Student: The target is methylated-DNA--protein-cysteine methyltransferase from Alcaligenaceae: MTASATPLRLRVVDTPLGPMRLQAEGGALTGAWFLDQADCPPMPPDTVASADPLLDRAALELAEYFAARRREFSLPMAPRGTPFQRRVWDALRDIPFGNLESYGALSTRCAQPAAVRAVAQAVGRNPISIFIPCHRIIGSNSALTGFGGGLHRKQALLALEGHTYVTASPDAKRVKQDSGQGTLW

The starting nanobody, numbered sequentially, is: QVQLQESGGGLVQPGGSLRLSCTASESISDFFFVGWYRQISGKERELVARILSDLDVEDYSDSVKGRFTITRDNTKNTVYLQMNSLKRGDTAVYYCNAFRIRGSSTSNIWGQGTQVTVSS

In silico complex, binder last:
């Protein structure tokens, strides 16, 4: 039995919403978490912070996103998960900046219209926050629902993208806006 | 609770200029963003310009780039919108907006609005 693992490459970057861990393996980003996110992995003791061109680019693109200079990420991403989870995460990547989508609509796009609860769980397990835009998924009647990084961050990310929520609670509803960036119909 | 008060709206001819002010009841230096939206009659509010405060960068809608300039004075807790080369399509109620995050607590705060009318 052989265990062959590409060494994890990690970087903690500051963002306006708090520090984030960025993670790469091989030639792709495999993780992005706010440090206080429940599913953020523990720091491995052998990780060495060093120059890394992929993590340099990820940090730059993230900073450009928060500066409203970037609406699409150009990084290779390889989130680890089941084939079902990866299908859901690929579908999330198709939701443009400034757009929102319901869990039901996402389930239909994933060819799983009867499995909305399983799709929602896969959305919640997104290992690459922001770069895979799970914050753009909302509940019925535009309910804010949940976000692994906390609803205060989901509210802020959606506000950056042109959508107003008055509170950061699960049942909060979107205030209707015409931002010129597209809205759910 | 933070309050925002807009001023400086009015009636102006096409090609004219106006300067809007928004004064906050508290410091604006630590807001996630602060800026201006507008609501054209019969339409939803839309972004005009904002300052992303942690980054101190300006974000403009395409329709106002090159004509409007947003600035702030943290010592006066005030954000300004200089509006030049005004067009009839700029007629709207202009709202000041600020989004604050402190730990896990958020506030999304709106002023009551000021009318800008561009008419010959």
């Amino acid at each position: 039995m052989t265990a062959s693992a590409t060494p994890l490459r990690l970087r903690v970057v500051d963002t306006p919403l708090g520090p984030m861990r960025l993670q790469a393996e091989g030639g792709a980003l495999t993780g992005a978490w706010f440090l206080d996110q429940a599913d953020c992995p523990p720091m491995p003791p052998d990780t060495v912070a060093s120059a890394d061109p992929l993590l340099d680019r990820a940090a730059l693109e993230l900073a450009e996103y928060f500066a409203a200079r970037r609406r699409e990420f150009s990084l290779p991403m390889a989130p680890r998960g089941t084939p079902f989870q990866r299908r859901v995460w690929d579908a999330l990547r198709d939701i443009p900046f400034g757009n929102l989508e319901s869990y039901g609509a996402l389930s239909t796009r994933c060819a799983q219209p009867a499995a909305v609860r399983a799709v929602a769980q896969a959305v919640g397990r997104n290992p690459i926050s922001i770069f895979i835009p799970c914050h753009r998924i909302i509940g019925s009647n535009s309910a804010l629902t949940g976000f692994g990084g906390g609803l205060h961050r989901k509210q802020a990310l959606l506000a950056l993208e042109g959508h107003t929520y008055v509170t950061a609670s699960p049942d909060a509803k979107r205030v209707k806006q015409d931002s010129g960036q597209g809205t759910l119909w | 609770q933070v309050q925002l008060q807009e001023s400086g709206g009015g009636l102006v001819q096409p090609g004219g200029s106006l300067r809007l002010s928004c004064t906050a009841s508290e410091s604006i230096s630590d807001f996630f963003f602060v800026g201006w939206y507008r609501q054209i009659s019969g339409k939803e509010r839309e972004l005009v310009a904002r300052i992303l405060s942690d980054l101190d960068v300006e974000d403009y809608s395409d329709s106002v780039k090159g004509r409007f300039t947003i600035t702030r004075d943290n010592t006066k807790n005030t954000v300004y919108l200089q509006m030049n080369s005004l067009k009839r399509g700029d007629t709207a109620v202009y709202y000041c907006n600020a989004f604050r995050i402190r730990g896990s607590s958020t506030s999304n705060i709106w002023g009551q609005g000021t009318q800008v009318t561009v008419s010959s």

Tutor: All structures and binding effects here are computed predictions, not measurements.

Student: The first variant has alanine in place of the binder's Phe99, asparagine in place of Gly103 and histidine in place of Thr106, all in CDR3. On the target, Phe99 contacts Gln155, Ala156 and Ala159, Gly103 grazes His152, and Thr106 meets His152 and hydrogen-bonds to Gln155. What is the expected effect?

Tutor: Binding is expected to diminish greatly, and no reliable pose emerges. Losing the ring probably uncovers the target's helix, though any of the mutations could contribute.

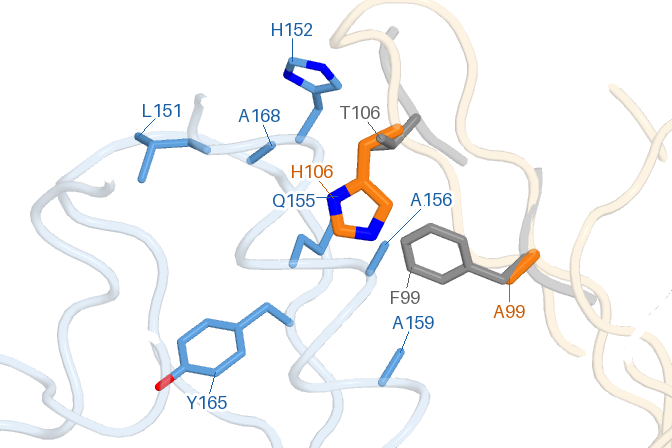
Mutations at 99 and 106, laid onto the parent pose near target His152, Gln155 and Ala159, with old side chains gray, new ones orange and target residues blue. Throughout, dashed lines are the polar contacts of just the one model drawn; the discussion ignores those that don't recur across predictions.

Student: In CDR2, does isoleucine in place of Leu52, with tyrosine in place of Leu55, hold more tightly? Both leucines touch target Ala67, and Leu55 also meets Pro16 and Phe66.

Tutor: Seemingly yes, in the model, so this becomes the parent sequence. Both keep their contacts, and Tyr55 adds target Ala63. A broad ring may cover this nonpolar patch better, although the mutations share the credit.

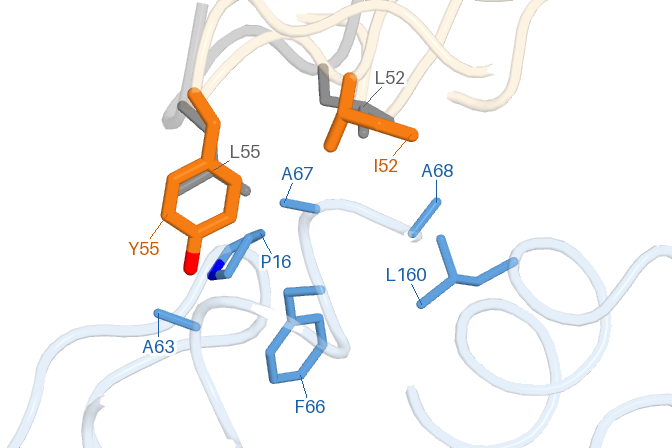
Ile52 and Tyr55 beside target Pro16, Ala63, Phe66 and Ala67.

Student: Is the binder better with lysine in place of Ser104, which rests against target His152?

Tutor: Yes, it's predicted to be better, and Lys104 carries forward. It touches the same histidine, so the contacts leave the gain unexplained.

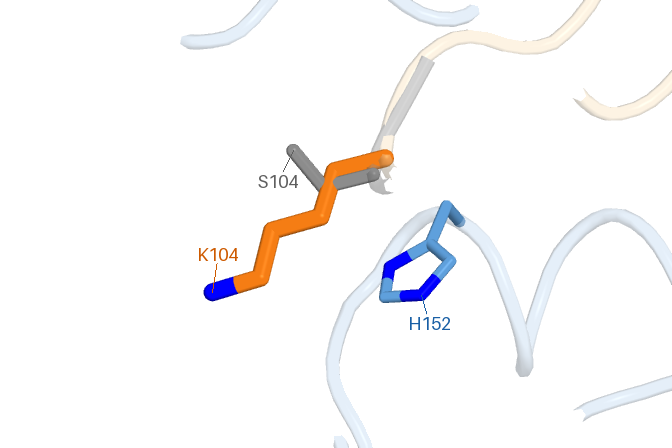
Lysine in place of Ser104, beside target His152.

Student: With leucine in place of Ile52 and asparagine in place of Asp59, do we lose affinity? Those residues touch target Ala67 and Ala68, respectively.

Tutor: Yes, predicted affinity falls. Leu52 reaches both alanines and Asn59 keeps Ala68, so lost packing isn't the explanation. Removing the negative charge may matter.

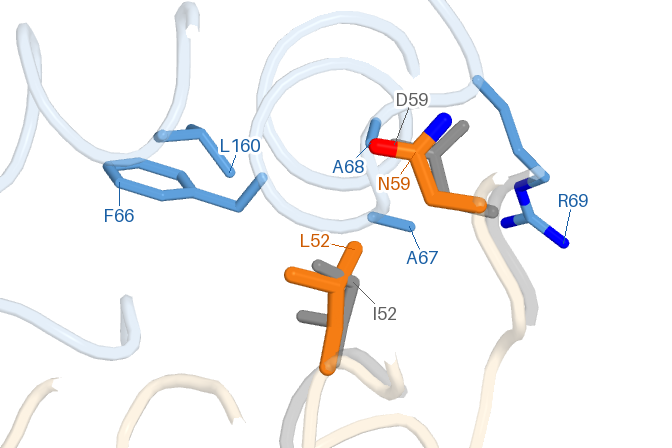
Leu52 and Asn59 near target Ala67, Ala68 and Arg69.

Student: What should tyrosine in place of Ile52 and glycine in place of Tyr55 do? Both old residues contact target Ala67, and Tyr55 also covers Pro16 and Phe66.

Tutor: They are expected to weaken binding sharply, with no dependable pose. Glycine offers no side chain to the patch, and a ring may crowd position 52.

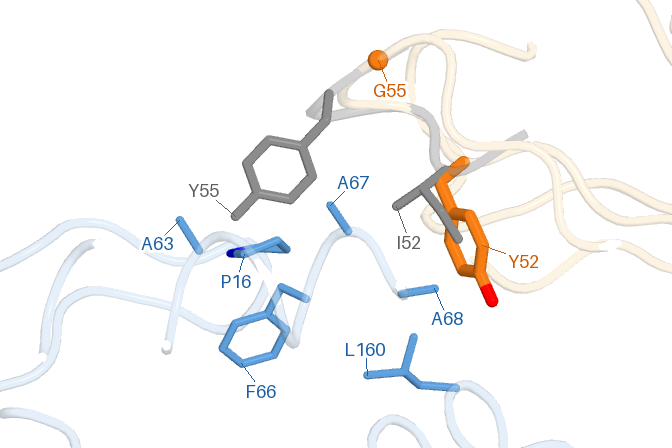
Tyr52 and Gly55 with target Pro16, Phe66 and Ala67.

Student: Next come tryptophan in place of Glu58, glutamate in place of Phe99 and valine in place of Ile109. Glu58's backbone hydrogen-bonds to target Arg69, Phe99 lies on the helix around Ala156, and Ile109 has no lasting contact. Is the grip tighter?

Tutor: Seemingly not; the modelled grip loosens greatly and the pose changes. Trp58 and Val109 have no stable partner, and Glu99 only brushes target His152. A charge probably suits the alanine-rich surface poorly.

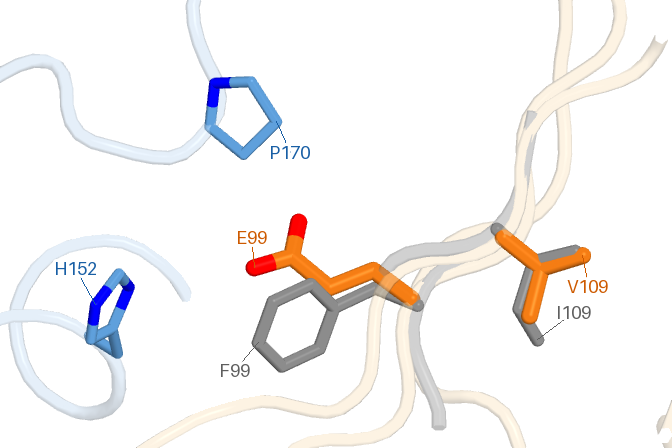
Mutations at 99 and 109 near target His152 and Pro170, with the old binder laid onto the new pose.

Student: Is the binder better with methionine in place of Ile52, aspartate in place of Asn108 and threonine in place of Ile109? Ile52 touches target Ala67, Asn108 hydrogen-bonds to Thr164's backbone, and Ile109 lacks a regular partner.

Tutor: No, they're predicted to be on par, so the parent sequence stays. In a shifted pose, Met52 adds target Ala68 and Leu160, and binder Ile101 settles against target Leu17. Asp108 loses the hydrogen bond and Thr109 stays unengaged, so gains and losses may cancel.

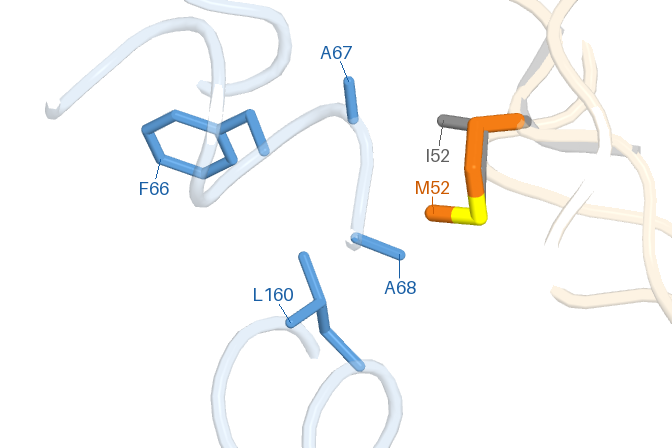
Methionine in place of Ile52, near target Ala67, Ala68 and Leu160.

Student: Do we lose affinity with glutamate in place of Tyr55, proline in place of Gly103 and aspartate in place of Thr106? Tyr55 covers the target's Pro16 patch, the other two meet His152, and Thr106 also bonds to Gln155.

Tutor: Yes, predicted affinity falls steeply, and the pose is uncertain. A charge on the nonpolar patch or a stiffened CDR3 could be responsible.

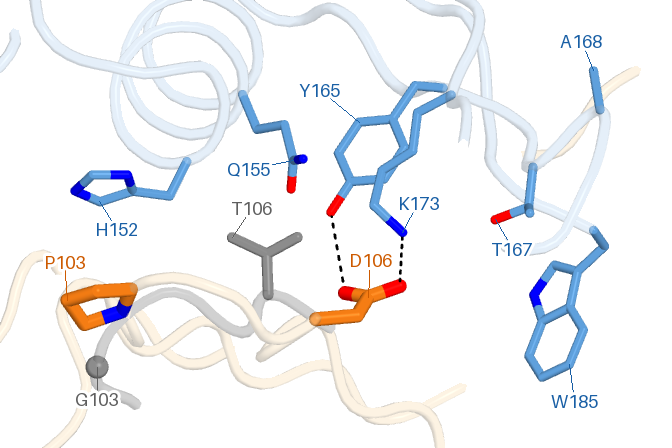
Pro103 and Asp106 near target His152 and Gln155.

Student: What is expected from just threonine in place of Asp59, which contacts target Ala68?

Tutor: Binding is expected to diminish greatly. Thr59 still touches Ala68, so the contacts don't explain it. Aspartate's shape or charge may matter, with target Arg69 nearby.

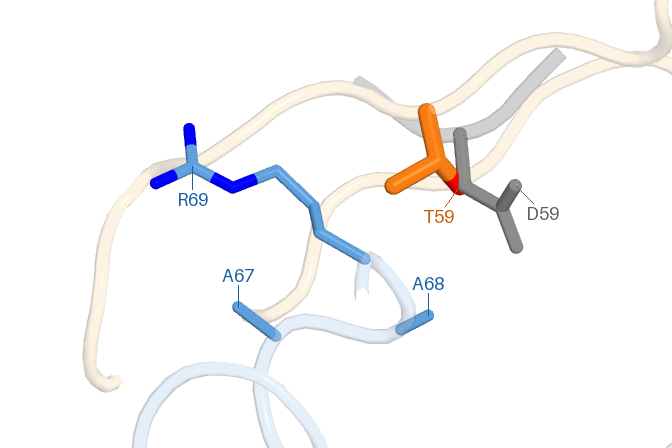
Threonine in place of Asp59, beside target Ala68 and Arg69.

Student: Does glutamate in place of Asp54, with aspartate in place of Tyr55, hold more tightly? Both old residues touch target Pro16, and Tyr55 also meets Phe66 and Ala67.

Tutor: Seemingly not; the predicted grip is far looser. Glu54 keeps Pro16 and adds Ala67, but Asp55 loses steady contact, probably because a short, charged group prefers water to this patch.

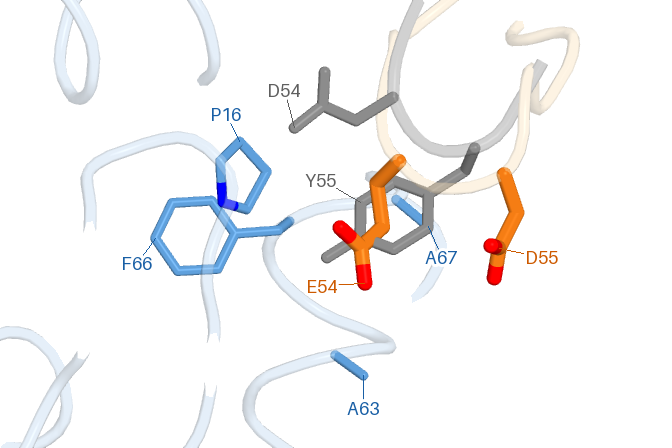
Glu54 and Asp55 near target Pro16, Phe66 and Ala67.

Student: Do tyrosine in place of Ile52 and arginine in place of Asn108 make a better binder? The old residues contact target Ala67 and Thr164's backbone, respectively.

Tutor: No, it's predicted to be much poorer, without a trustworthy pose. Crowding at 52 is again plausible, but arginine's part can't be separated.

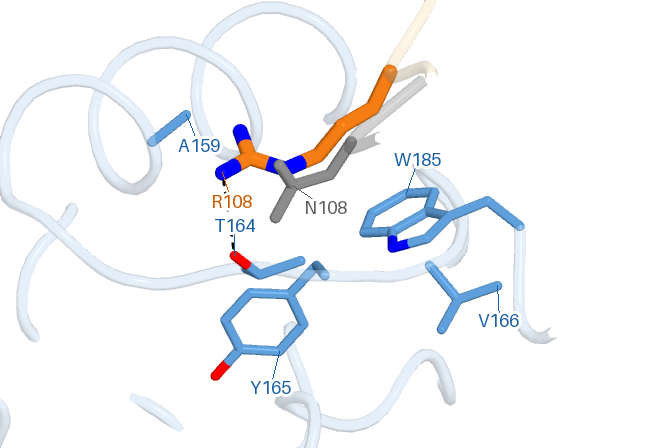
Arginine in place of Asn108, near target Thr164 and Tyr165.

Student: If we put only tyrosine in place of Phe99, against target Gln155, Ala156 and Ala159, do we lose affinity?

Tutor: Yes, computed affinity drops sharply. Tyr99 keeps both alanines and hydrogen-bonds to Ala156's backbone, but loses Gln155 as the pose shifts. Accommodating the hydroxyl apparently costs more than the new bond returns.

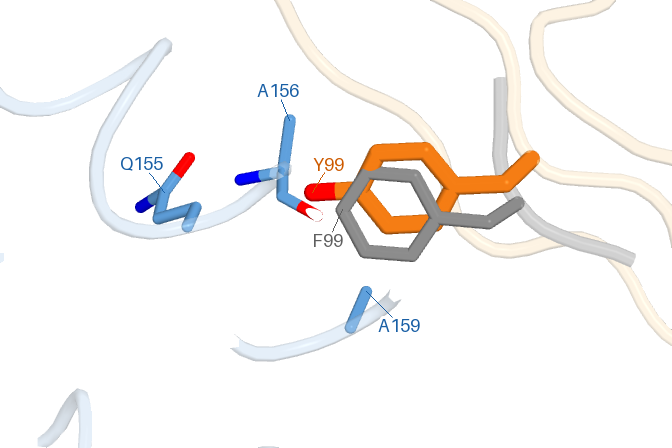
Tyrosine in place of Phe99, beside target Gln155, Ala156 and Ala159.

Student: What about glycine in place of Arg50 and glutamate in place of Asp59? Arg50 lies against target Leu160 and hydrogen-bonds to its backbone, while Asp59 touches Ala68.

Tutor: A large loss of binding is expected, with no settled pose. Arginine suits the free carbonyls at a helix end, and glycine can't reach them. Glu59 may also contribute.

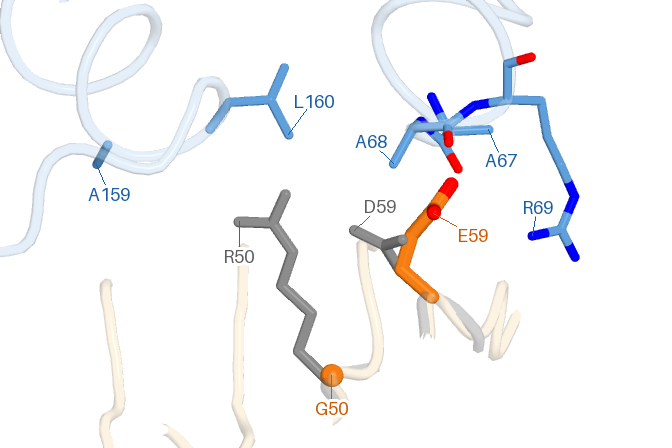
Gly50 and Glu59, laid onto the parent pose near target Ala68 and Leu160.

Student: Is the hold tighter with valine in place of CDR1's Phe33 and tyrosine in place of Phe99? Both rings contact target Ala159.

Tutor: Seemingly not; the modelled hold is far weaker and the pose unclear. Tyr99 alone is already costly, so valine's effect remains unknown.

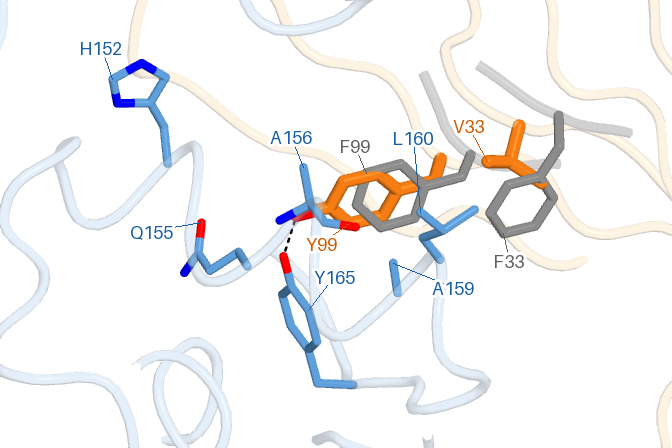
Val33 and Tyr99 near target Ala156, Ala159 and Leu160.

Student: Is the binder better with serine in place of Val57, valine in place of Ile101 and serine in place of Gly103? Val57 contacts target Ala67, Ile101 skims Leu17 and Ala156, and Gly103 grazes His152.

Tutor: Yes, it's predicted to be better and becomes the parent sequence. Ser57 adds a hydrogen bond to Ala67's backbone, Val101 packs against Leu17, and Ser103's backbone bonds to His152. Together these seem to outweigh binder Phe99 leaving Gln155 and Lys104 leaving His152.

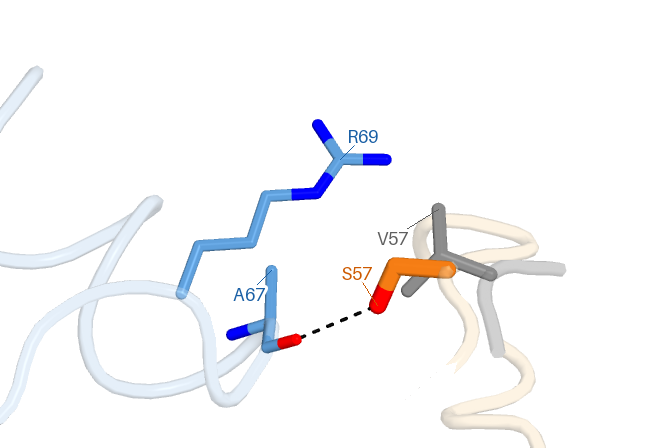
Serine in place of Val57, near target Ala67 and Arg69.

Student: Do we lose affinity with lysine in place of Phe32, phenylalanine in place of Ile52 and asparagine in place of Ser57? Phe32 nestles among target Pro16, Leu17, Phe66, Ala156 and Leu160. Ile52 touches Ala67 and Ala68, and Ser57 bonds to Ala67.

Tutor: Yes, predicted affinity falls a long way, and no convincing pose remains. Burying lysine among nonpolar residues is a likely cause, though the other mutations may add to it.

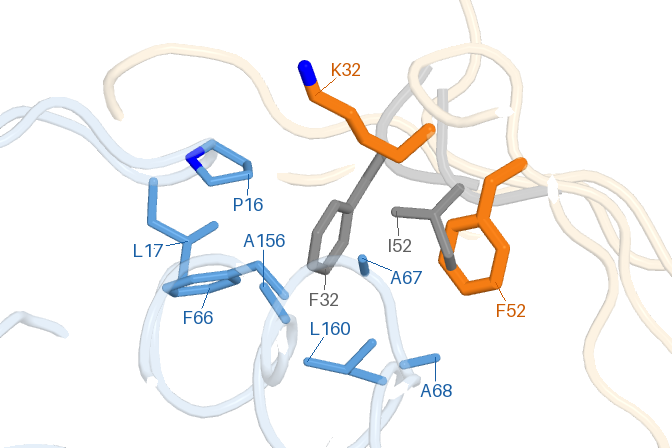
Lys32 and Phe52 near target Leu17, Phe66, Ala67 and Leu160.

Student: What is the expected effect of alanine in place of Tyr55, which spans target Pro16, Ala63, Phe66 and Ala67?

Tutor: It is expected to diminish binding. Ala55 reaches only Ala67, suggesting that the ring's breadth matters.

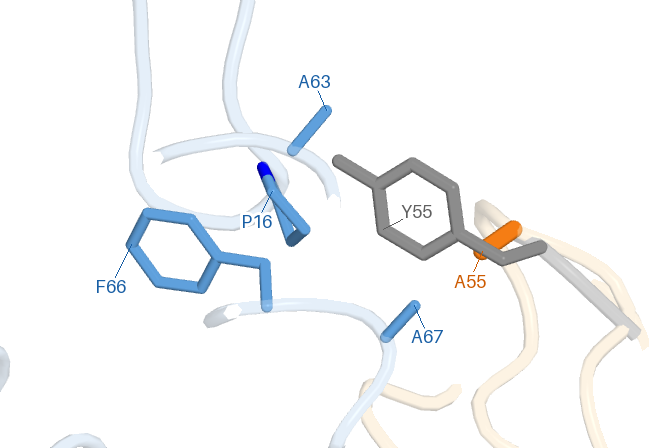
Alanine in place of Tyr55, beside target Pro16, Ala63, Phe66 and Ala67.

Student: Which design comes out best?

Tutor: The one carrying Ile52, Tyr55, Ser57, Val101, Ser103 and Lys104. It has a confidently modelled interface and is predicted to bind far better than the start: QVQLQESGGGLVQPGGSLRLSCTASESISDFFFVGWYRQISGKERELVARIISDYDSEDYSDSVKGRFTITRDNTKNTVYLQMNSLKRGDTAVYYCNAFRVRSKSTSNIWGQGTQVTVSS

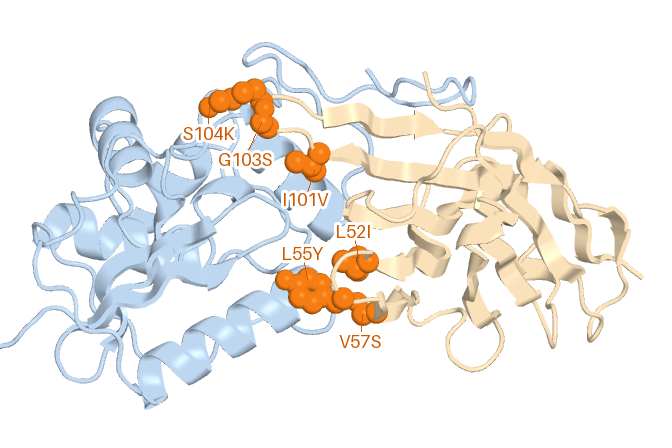
The final complex, with the target pale blue, the binder pale orange and mutated side chains as orange spheres.

Student: What does this target want from a binder?

Tutor: The predictions favor nonpolar cover for its Pro16 loop and the helices around Phe66 and Ala156. The binder supplies this through Phe32, Phe33, Tyr55 and Phe99, with aliphatic residues at 52 and 101.

Around that core, they favor polar partners: binder Arg50 for the backbone of target Ala159 and Leu160, Ser57 for Ala67's backbone, Ser103 for His152 and Thr106 for Gln155. Lys104 forms a salt bridge with target Asp36 in the final model, and Asp59 is best kept.

They argue against shrinking Tyr55, adding a hydroxyl at 99 or putting threonine at 59. Charges at 32, 55 or 99, rings at 52 and removing Arg50 also look unfavorable, though each appears only alongside other mutations.